The target was an EfeO-type cupredoxin-like domain-containing protein from an unclassified member of candidate division Zixibacteria.

Target sequence: MGANHPKEEEGIIMEPTTPKKTVAVVTDGESFTVAPGQVTMYAGDTVEFHNLTGQEMTIIFPEINIFGKNMVATAPDETVSLTIPEGFTKYGSYPYAVYFQSRRVFAHASMPIIIIYPRRD

Starting nanobody, numbered sequentially along the chain: DVQLQASGGGSVQAGGSLRLSCVASQNISTFASMGWYRQVPGSQRERVALITPLTTEFAGSVEGRFTISRDNAKNSIYLQMNNLKPEDSAVYYCRASEFGLYWGQGTQVTVSS

Modelled complex:
Amino acid sequence: MGANHPKEEEGIIMEPTTPKKTVAVVTDGESFTVAPGQVTMYAGDTVEFHNLTGQEMTIIFPEINIFGKNMVATAPDETVSLTIPEGFTKYGSYPYAVYFQSRRVFAHASMPIIIIYPRRD
Amino acid sequence: DVQLQASGGGSVQAGGSLRLSCVASQNISTFASMGWYRQVPGSQRERVALITPLTTEFAGSVEGRFTISRDNAKNSIYLQMNNLKPEDSAVYYCRASEFGLYWGQGTQVTVSS
């Protein structure tokens, strides 16, 4: 048991147990929802946004430095990937927005958030 | 502002292969997504394949027959189309997602039985 078990400080580190984070953007025909509304990430992590709305959308990031981009356009049914730089150290909460150009509306409900924590070694 | 140049279309017998290429006007290493769509007259464009830094995705109708790859040094993506069927005949478009949605001009693929 102990000999076959990787050391806890090396082999069985629970972080990052989810190396990929996924956010779905969906619609019920009247409004648009970002799910989950909060994503926790570490430096070097990647998030995928899945556009399941059937419409073009733009994801808007007020803080450019978390992904190196202020915005990303996404086609209907497209997946886009965004990665936090490995050396990122400005931990905290970063609200973002999802905008639908054809409808001229933002995704409904509270502002979605990316929360960045220091990575445990 | 991203310009995409698609090439490699043509005519082929059913069961044949073609390779499409798409060259971007700038570095693609940080692009959020790139991929291929196709369109037959009278229909909407449909997604065929996409590639991100982490993943590839395919339409169910082409899975197992098509592959997509990326060469960042050449600012290019490729669609390898094997075991082509007449149903694959369409105009194929390269696309990139970054600050906007960018489209290449189409390249015609024609598969005869």

Every structure and outcome here came from computational prediction, and none was measured in an experiment.

The first trial made the change E98W in the binder's CDR3, and it was predicted to weaken binding greatly. E98 had rested against target K69 in a salt bridge, while its backbone hydrogen-bonded to that of target A73. Tryptophan is bulky and has no charge to offer a lysine, which may explain the loss, although the model could not place the variant reliably.

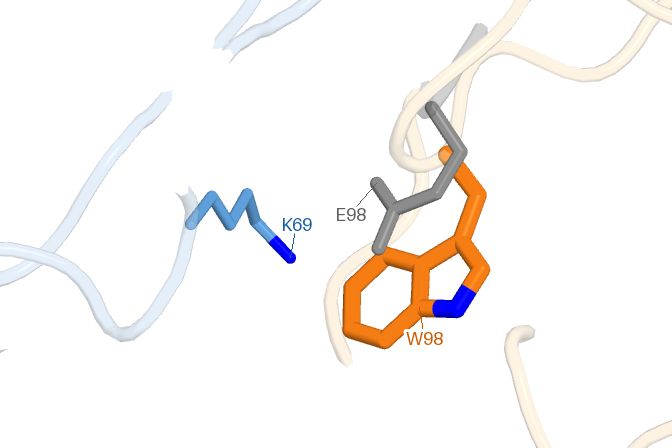
E98W is laid onto the earlier pose beside target K69, with the old side chain gray, the new one orange and the target's residues blue. Only one of the repeated predictions is pictured each time, with dashes for its possible hydrogen bonds; the description keeps to bonds found in a majority of the models.

Next came S97D, one position earlier, which scored far below the starting design. The serine had made a hydrogen bond to target E78. No dependable pose emerged, but an aspartate there would plausibly set one negative charge against another.

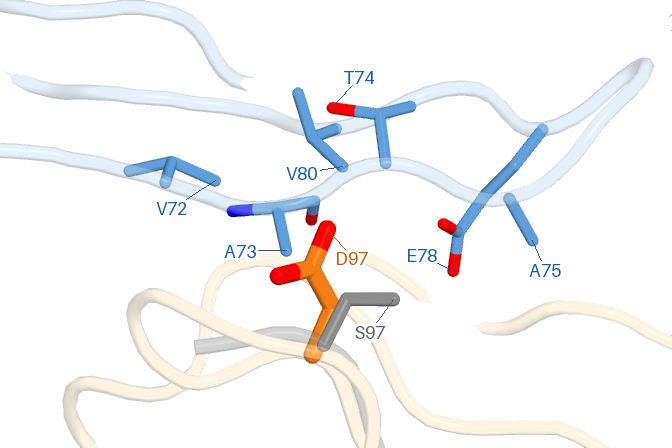
S97D is overlaid on the earlier pose, near target A73, A75 and E78.

With S97G, predicted binding was again much weaker, and the pose was uncertain. Glycine brings neither charge nor bulk, so the result suggested that the serine contributed something of its own, perhaps its hydroxyl or a less flexible backbone.

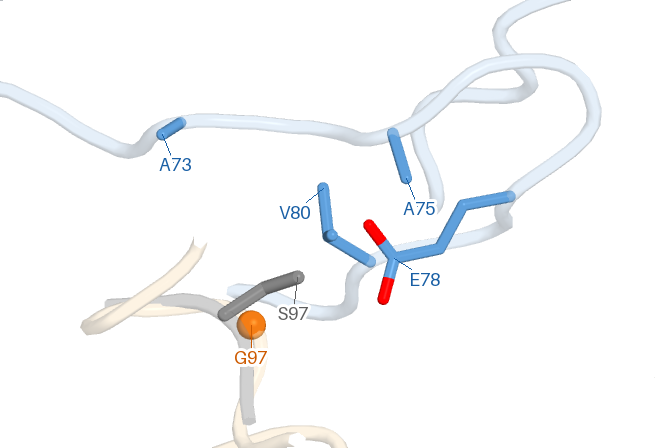
S97G appears in the earlier pose with target A73, E78 and V80.

S97K also made the nanobody far less likely to bind, by the model, which found no clear placement for it. Lysine could in principle have paired with target E78. Taken together, the three substitutions suggested a tight site suited to a small, neutral hydrogen-bonding group.

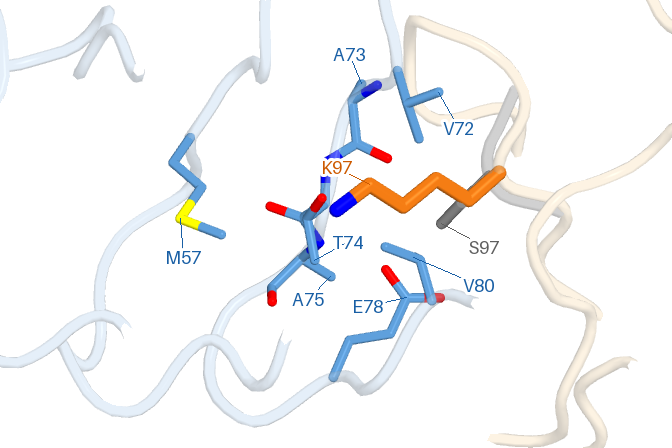
S97K is set into the earlier pose among target V72, A73, E78 and V80.

The fifth trial, L54V+E98G+F99W, scored far below the start. Binder L54 had leaned on target K20 and T46, E98 had held its salt bridge to K69, and F99 had only grazed target K69, M71 and A73. With no trustworthy pose, the loss could not be assigned to any one change.

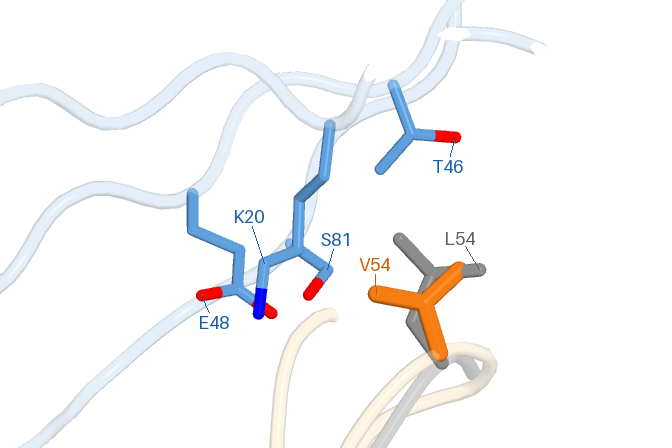
The L54V change is shown with target K20, T46, E48 and S81.

L50H, in CDR2, was predicted to weaken binding. The leucine had scarcely reached target E78 and T79, whereas the histidine sat against both. Binder T55 gained a hydrogen bond to target E48, and binder T52 lost one to target S81. These exchanges did not clearly explain the decline.

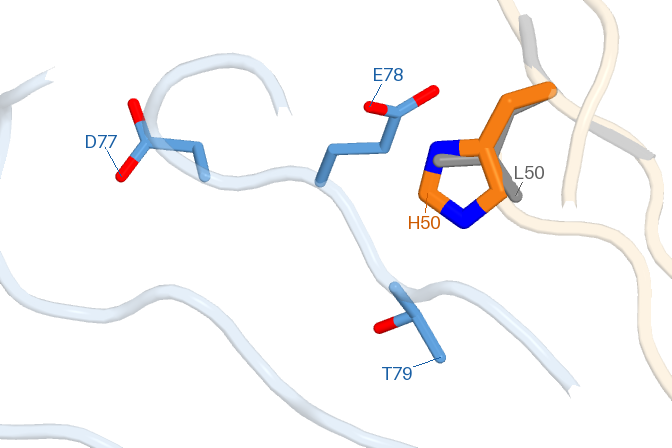
L50H is seen beside target E78 and T79, with the old binder laid onto the new pose.

For L101I, predicted binding was far weaker. This CDR3 leucine had nestled against target E56, A73, T74 and A75, and the variant could not be positioned with confidence. Isoleucine is the same size but branches closer to the backbone, so shape probably mattered here beyond hydrophobicity.

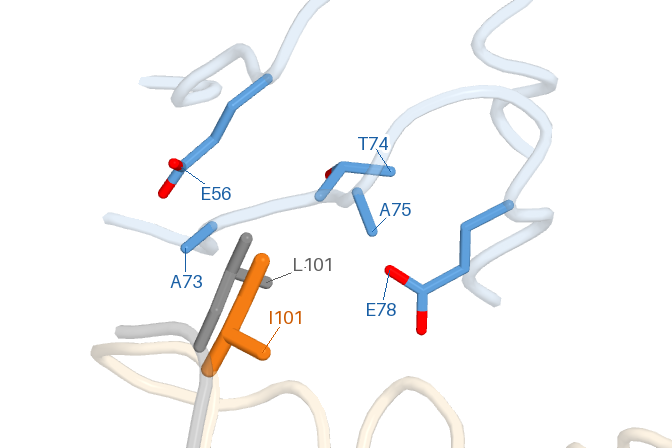
L101I is shown with target E56, A73, T74 and A75.

The combination T30A+A32M+F99I was much less likely to bind, by the model. In CDR1, the backbones of T30 and A32 had hydrogen-bonded to target K69 and S81, respectively, and A32 had touched target V80. Binder F99 had made only glancing contact. The variant had no reliable pose, and the cause remained unresolved.

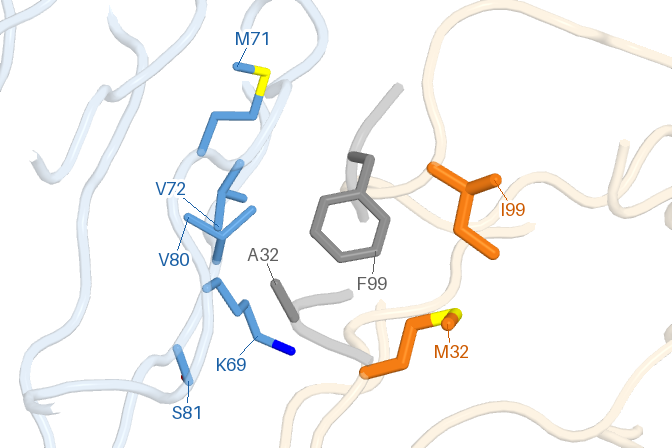
A32M and F99I are laid onto the earlier pose near target K69, M71, V80 and S81.

L50I+T55A+S97I scored far below the start, which therefore remained the working design. Binder L50 and T55 had been marginal contacts, while S97 had bonded to target E78. Losing the serine was a reasonable suspect given the single substitutions, but this trial neither isolated it nor produced a convincing pose.

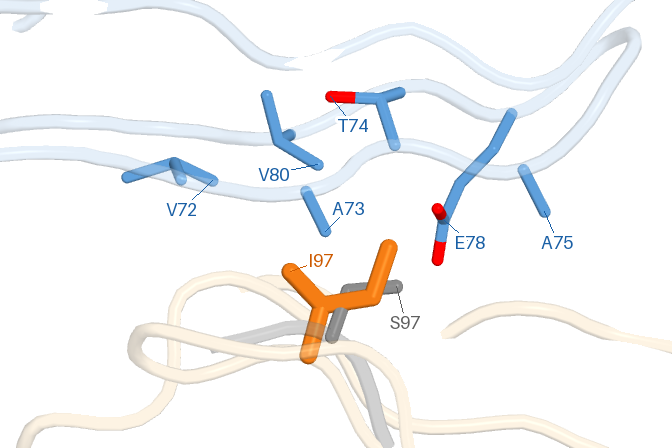
S97I is overlaid on the earlier pose beside target A73, E78 and V80.

The tenth trial, S29Y+A32Y+G100R, was predicted to strengthen binding and became the working design. Binder S29 had lacked a steady contact, but Y29 made a backbone hydrogen bond to target K69. Where A32 had rested on target V80, Y32 spread across V72, V80 and L82, a hydrophobic patch suited to an aromatic ring, and bonded to the backbone of target S81. R100 lay against target Q101, where glycine had only brushed target A73.

The pose shifted as well. Binder S97 now bonded to the backbone of target A73, and binder F99 gained contact with target M71 and a backbone hydrogen bond to target T58. Binder T30 lost its bond to target K69, and binder S33 let go of target E78. No single change could be given the credit.

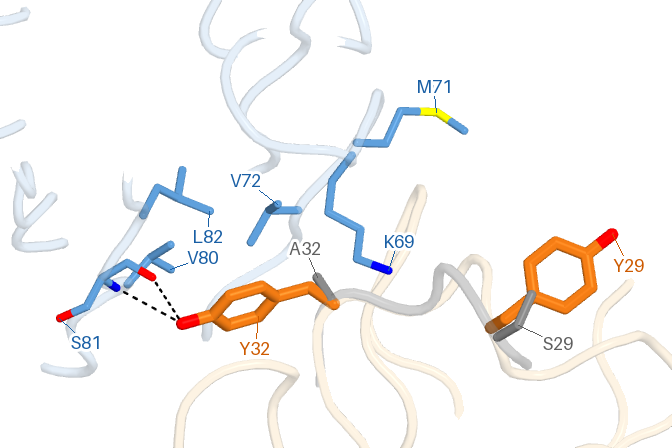
A32Y and S29Y are shown with target K69, V72, V80 and L82, the old binder laid onto the new pose.

On that background, Y29R+S97R+F99L made predicted binding much weaker. It altered three residues engaged in the new pose, including F99, whose ring had lain against target M71, Y99 and Q101. The model settled on no clear complex. A long arginine at binder position 97 may have fitted poorly, but the other changes could also have contributed.

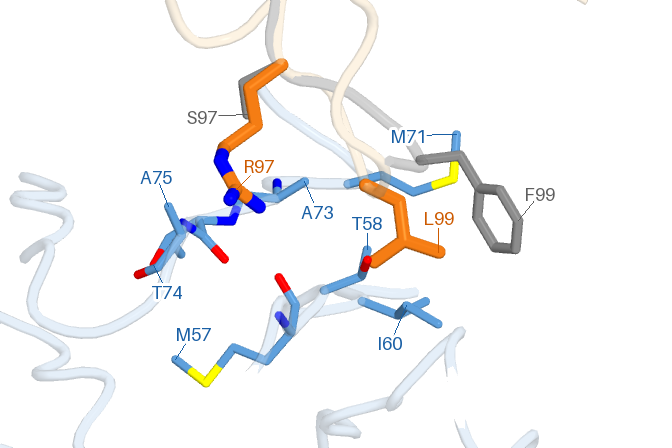
F99L and S97R are placed in the earlier pose near target T58, M71 and A73.

L54Y+E98M+L101I scored far below the working design. In that design, binder L54 touched target T83, E98 lay against target M71 while keeping its backbone bond to A73, and L101 occupied its usual patch. The new contacts were uncertain, though L101I alone had already been costly in the starting design.

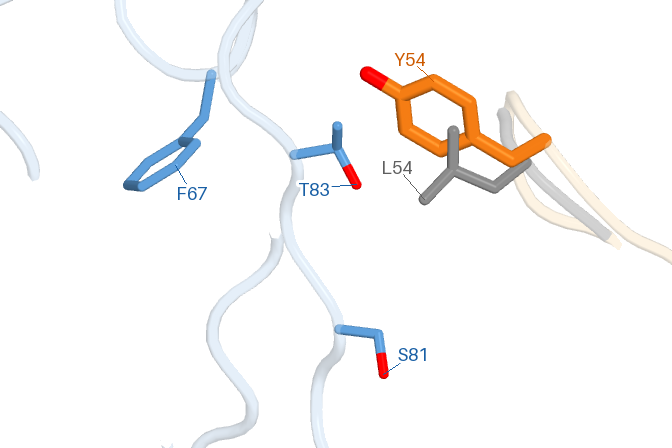
L54Y is laid onto the earlier pose beside target F67, S81 and T83.

P53Y, in CDR2, was predicted to strengthen binding greatly and was carried forward. Proline had hardly reached target K69. Tyrosine pressed against target K69 and L82 and hydrogen-bonded to the backbone of T83, while neighboring binder L54 gained contact with target S81. The gain probably came from engaging surface that proline had left unused, though freeing the backbone from the proline ring may also have helped.

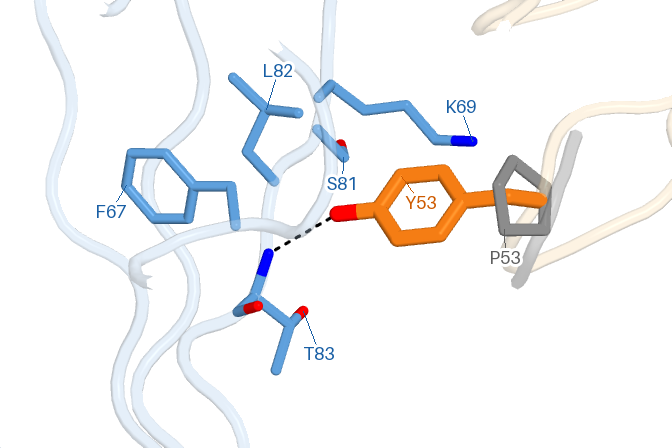
P53Y is shown with target K69, S81, L82 and T83.

At the same position, Y53D scored above the tyrosine version and became the working design. Aspartate exchanged the tyrosine's contacts for a salt bridge with target K69, and binder L54 lost contact with target S81 and T83. Aromatic bulk was evidently unnecessary. Both replacements for proline engaged K69, and a complementary charge seemed the better way to do it.

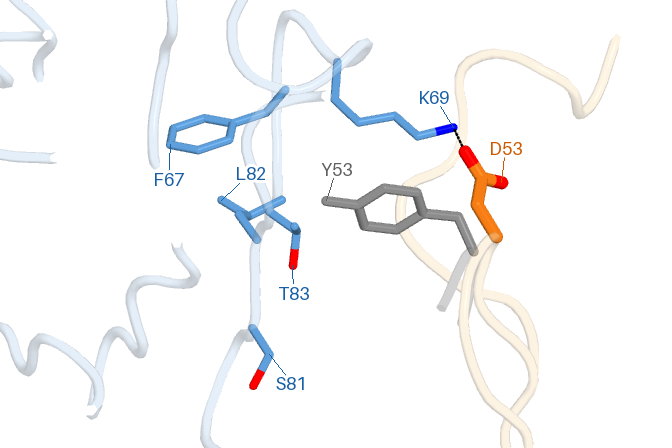
Y53D is shown with target K69, S81, L82 and T83.

L101F left the nanobody far less likely to bind, by the model. Phenylalanine still covered target E56, A73, T74 and A75, but the backbone hydrogen bond to E56 disappeared. Binder F99 gained contact with target T58, while binder R47 and R95 both lost their salt bridges to target E78. As with isoleucine, a different shape apparently fitted poorly, here perhaps disturbing the charge pairs nearby.

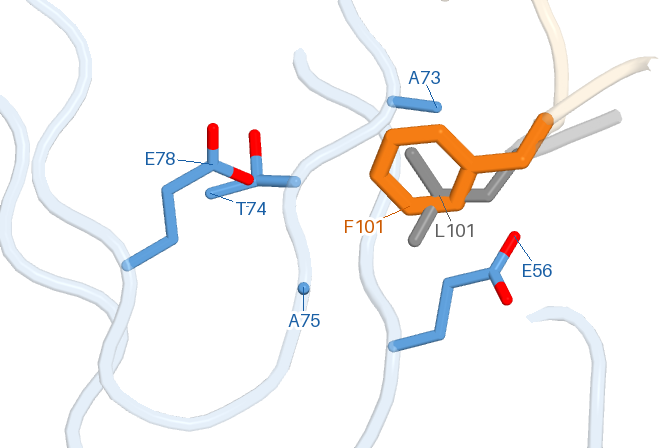
L101F appears beside target E56, A73, T74, A75 and E78.

With F31E, in CDR1, predicted binding was much weaker. F31 had made a backbone hydrogen bond to target K69, and glutamate kept no steady contact. Binder Y29 also lost its bond to K69, and Y32 came away from target V72 and V80. New contacts from binder R47 to target T79 and binder F99 to target T58 did not compensate. The phenylalanine may have been holding CDR1 in shape.

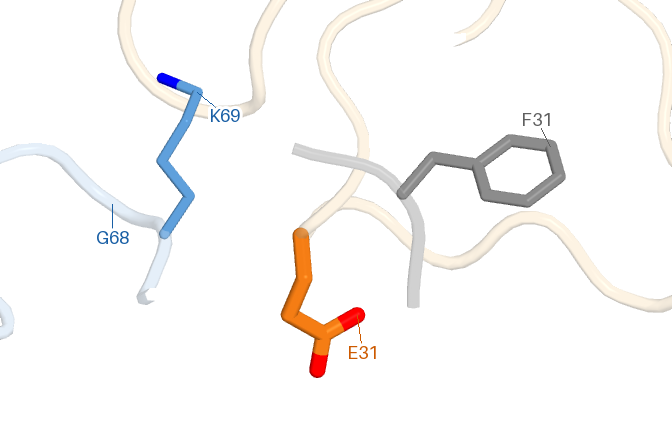
F31E is seen near target G68 and K69, with the old binder laid onto the new pose.

T30Y+R95H+E98I scored far below the working design. Binder T30 had only skimmed target K69 and M71, but R95 had formed a salt bridge with target E78, and E98 had engaged target M71 and A73. Histidine, shorter and mostly neutral, would be unlikely to preserve that bridge, though without a reliable pose or separate variants this remained a guess.

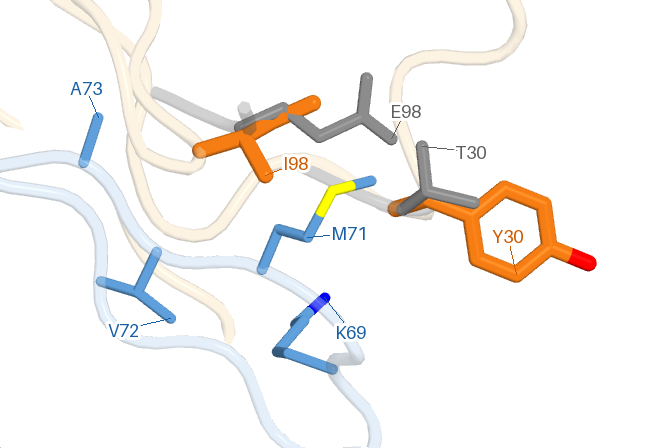
T30Y and E98I are overlaid on the earlier pose near target K69, M71 and A73.

The best design overall carried S29Y+A32Y+P53D+G100R. It scored far above the start, and its interface was predicted with confidence.

Final sequence: DVQLQASGGGSVQAGGSLRLSCVASQNIYTFYSMGWYRQVPGSQRERVALITDLTTEFAGSVEGRFTISRDNAKNSIYLQMNNLKPEDSAVYYCRASEFRLYWGQGTQVTVSS

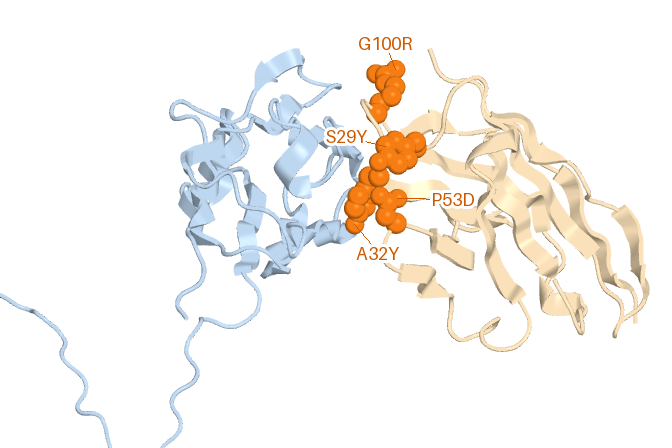
The whole final complex is shown with the target pale blue, the binder pale orange and the side chains that differ from the start as orange spheres.

The predictions favored a binder that combined backbone hydrogen bonds, fitted hydrophobic contacts and well-placed charges. CDR3 carried much of the interface, with a small, neutral S97 bonding to target A73, E98 and F99 against target M71, R100 against target Q101, and leucine at 101 on the patch around target A73 to A75. In CDR1, the favored design kept F31 and laid an aromatic Y32 over target V72, V80 and L82, although Y29, Y32 and R100 were only introduced together. For charge, the predictions favored aspartate at binder position 53 opposite target K69, with binder R47 and R95 opposite target E78.

They disfavored removing, enlarging or charging the side chain of binder S97, putting tryptophan at 98, and swapping L101 even for isoleucine or phenylalanine. They also disfavored glutamate at binder position 31: an acid near target K69 was predicted to help where it could form a salt bridge, but proximity alone was not enough.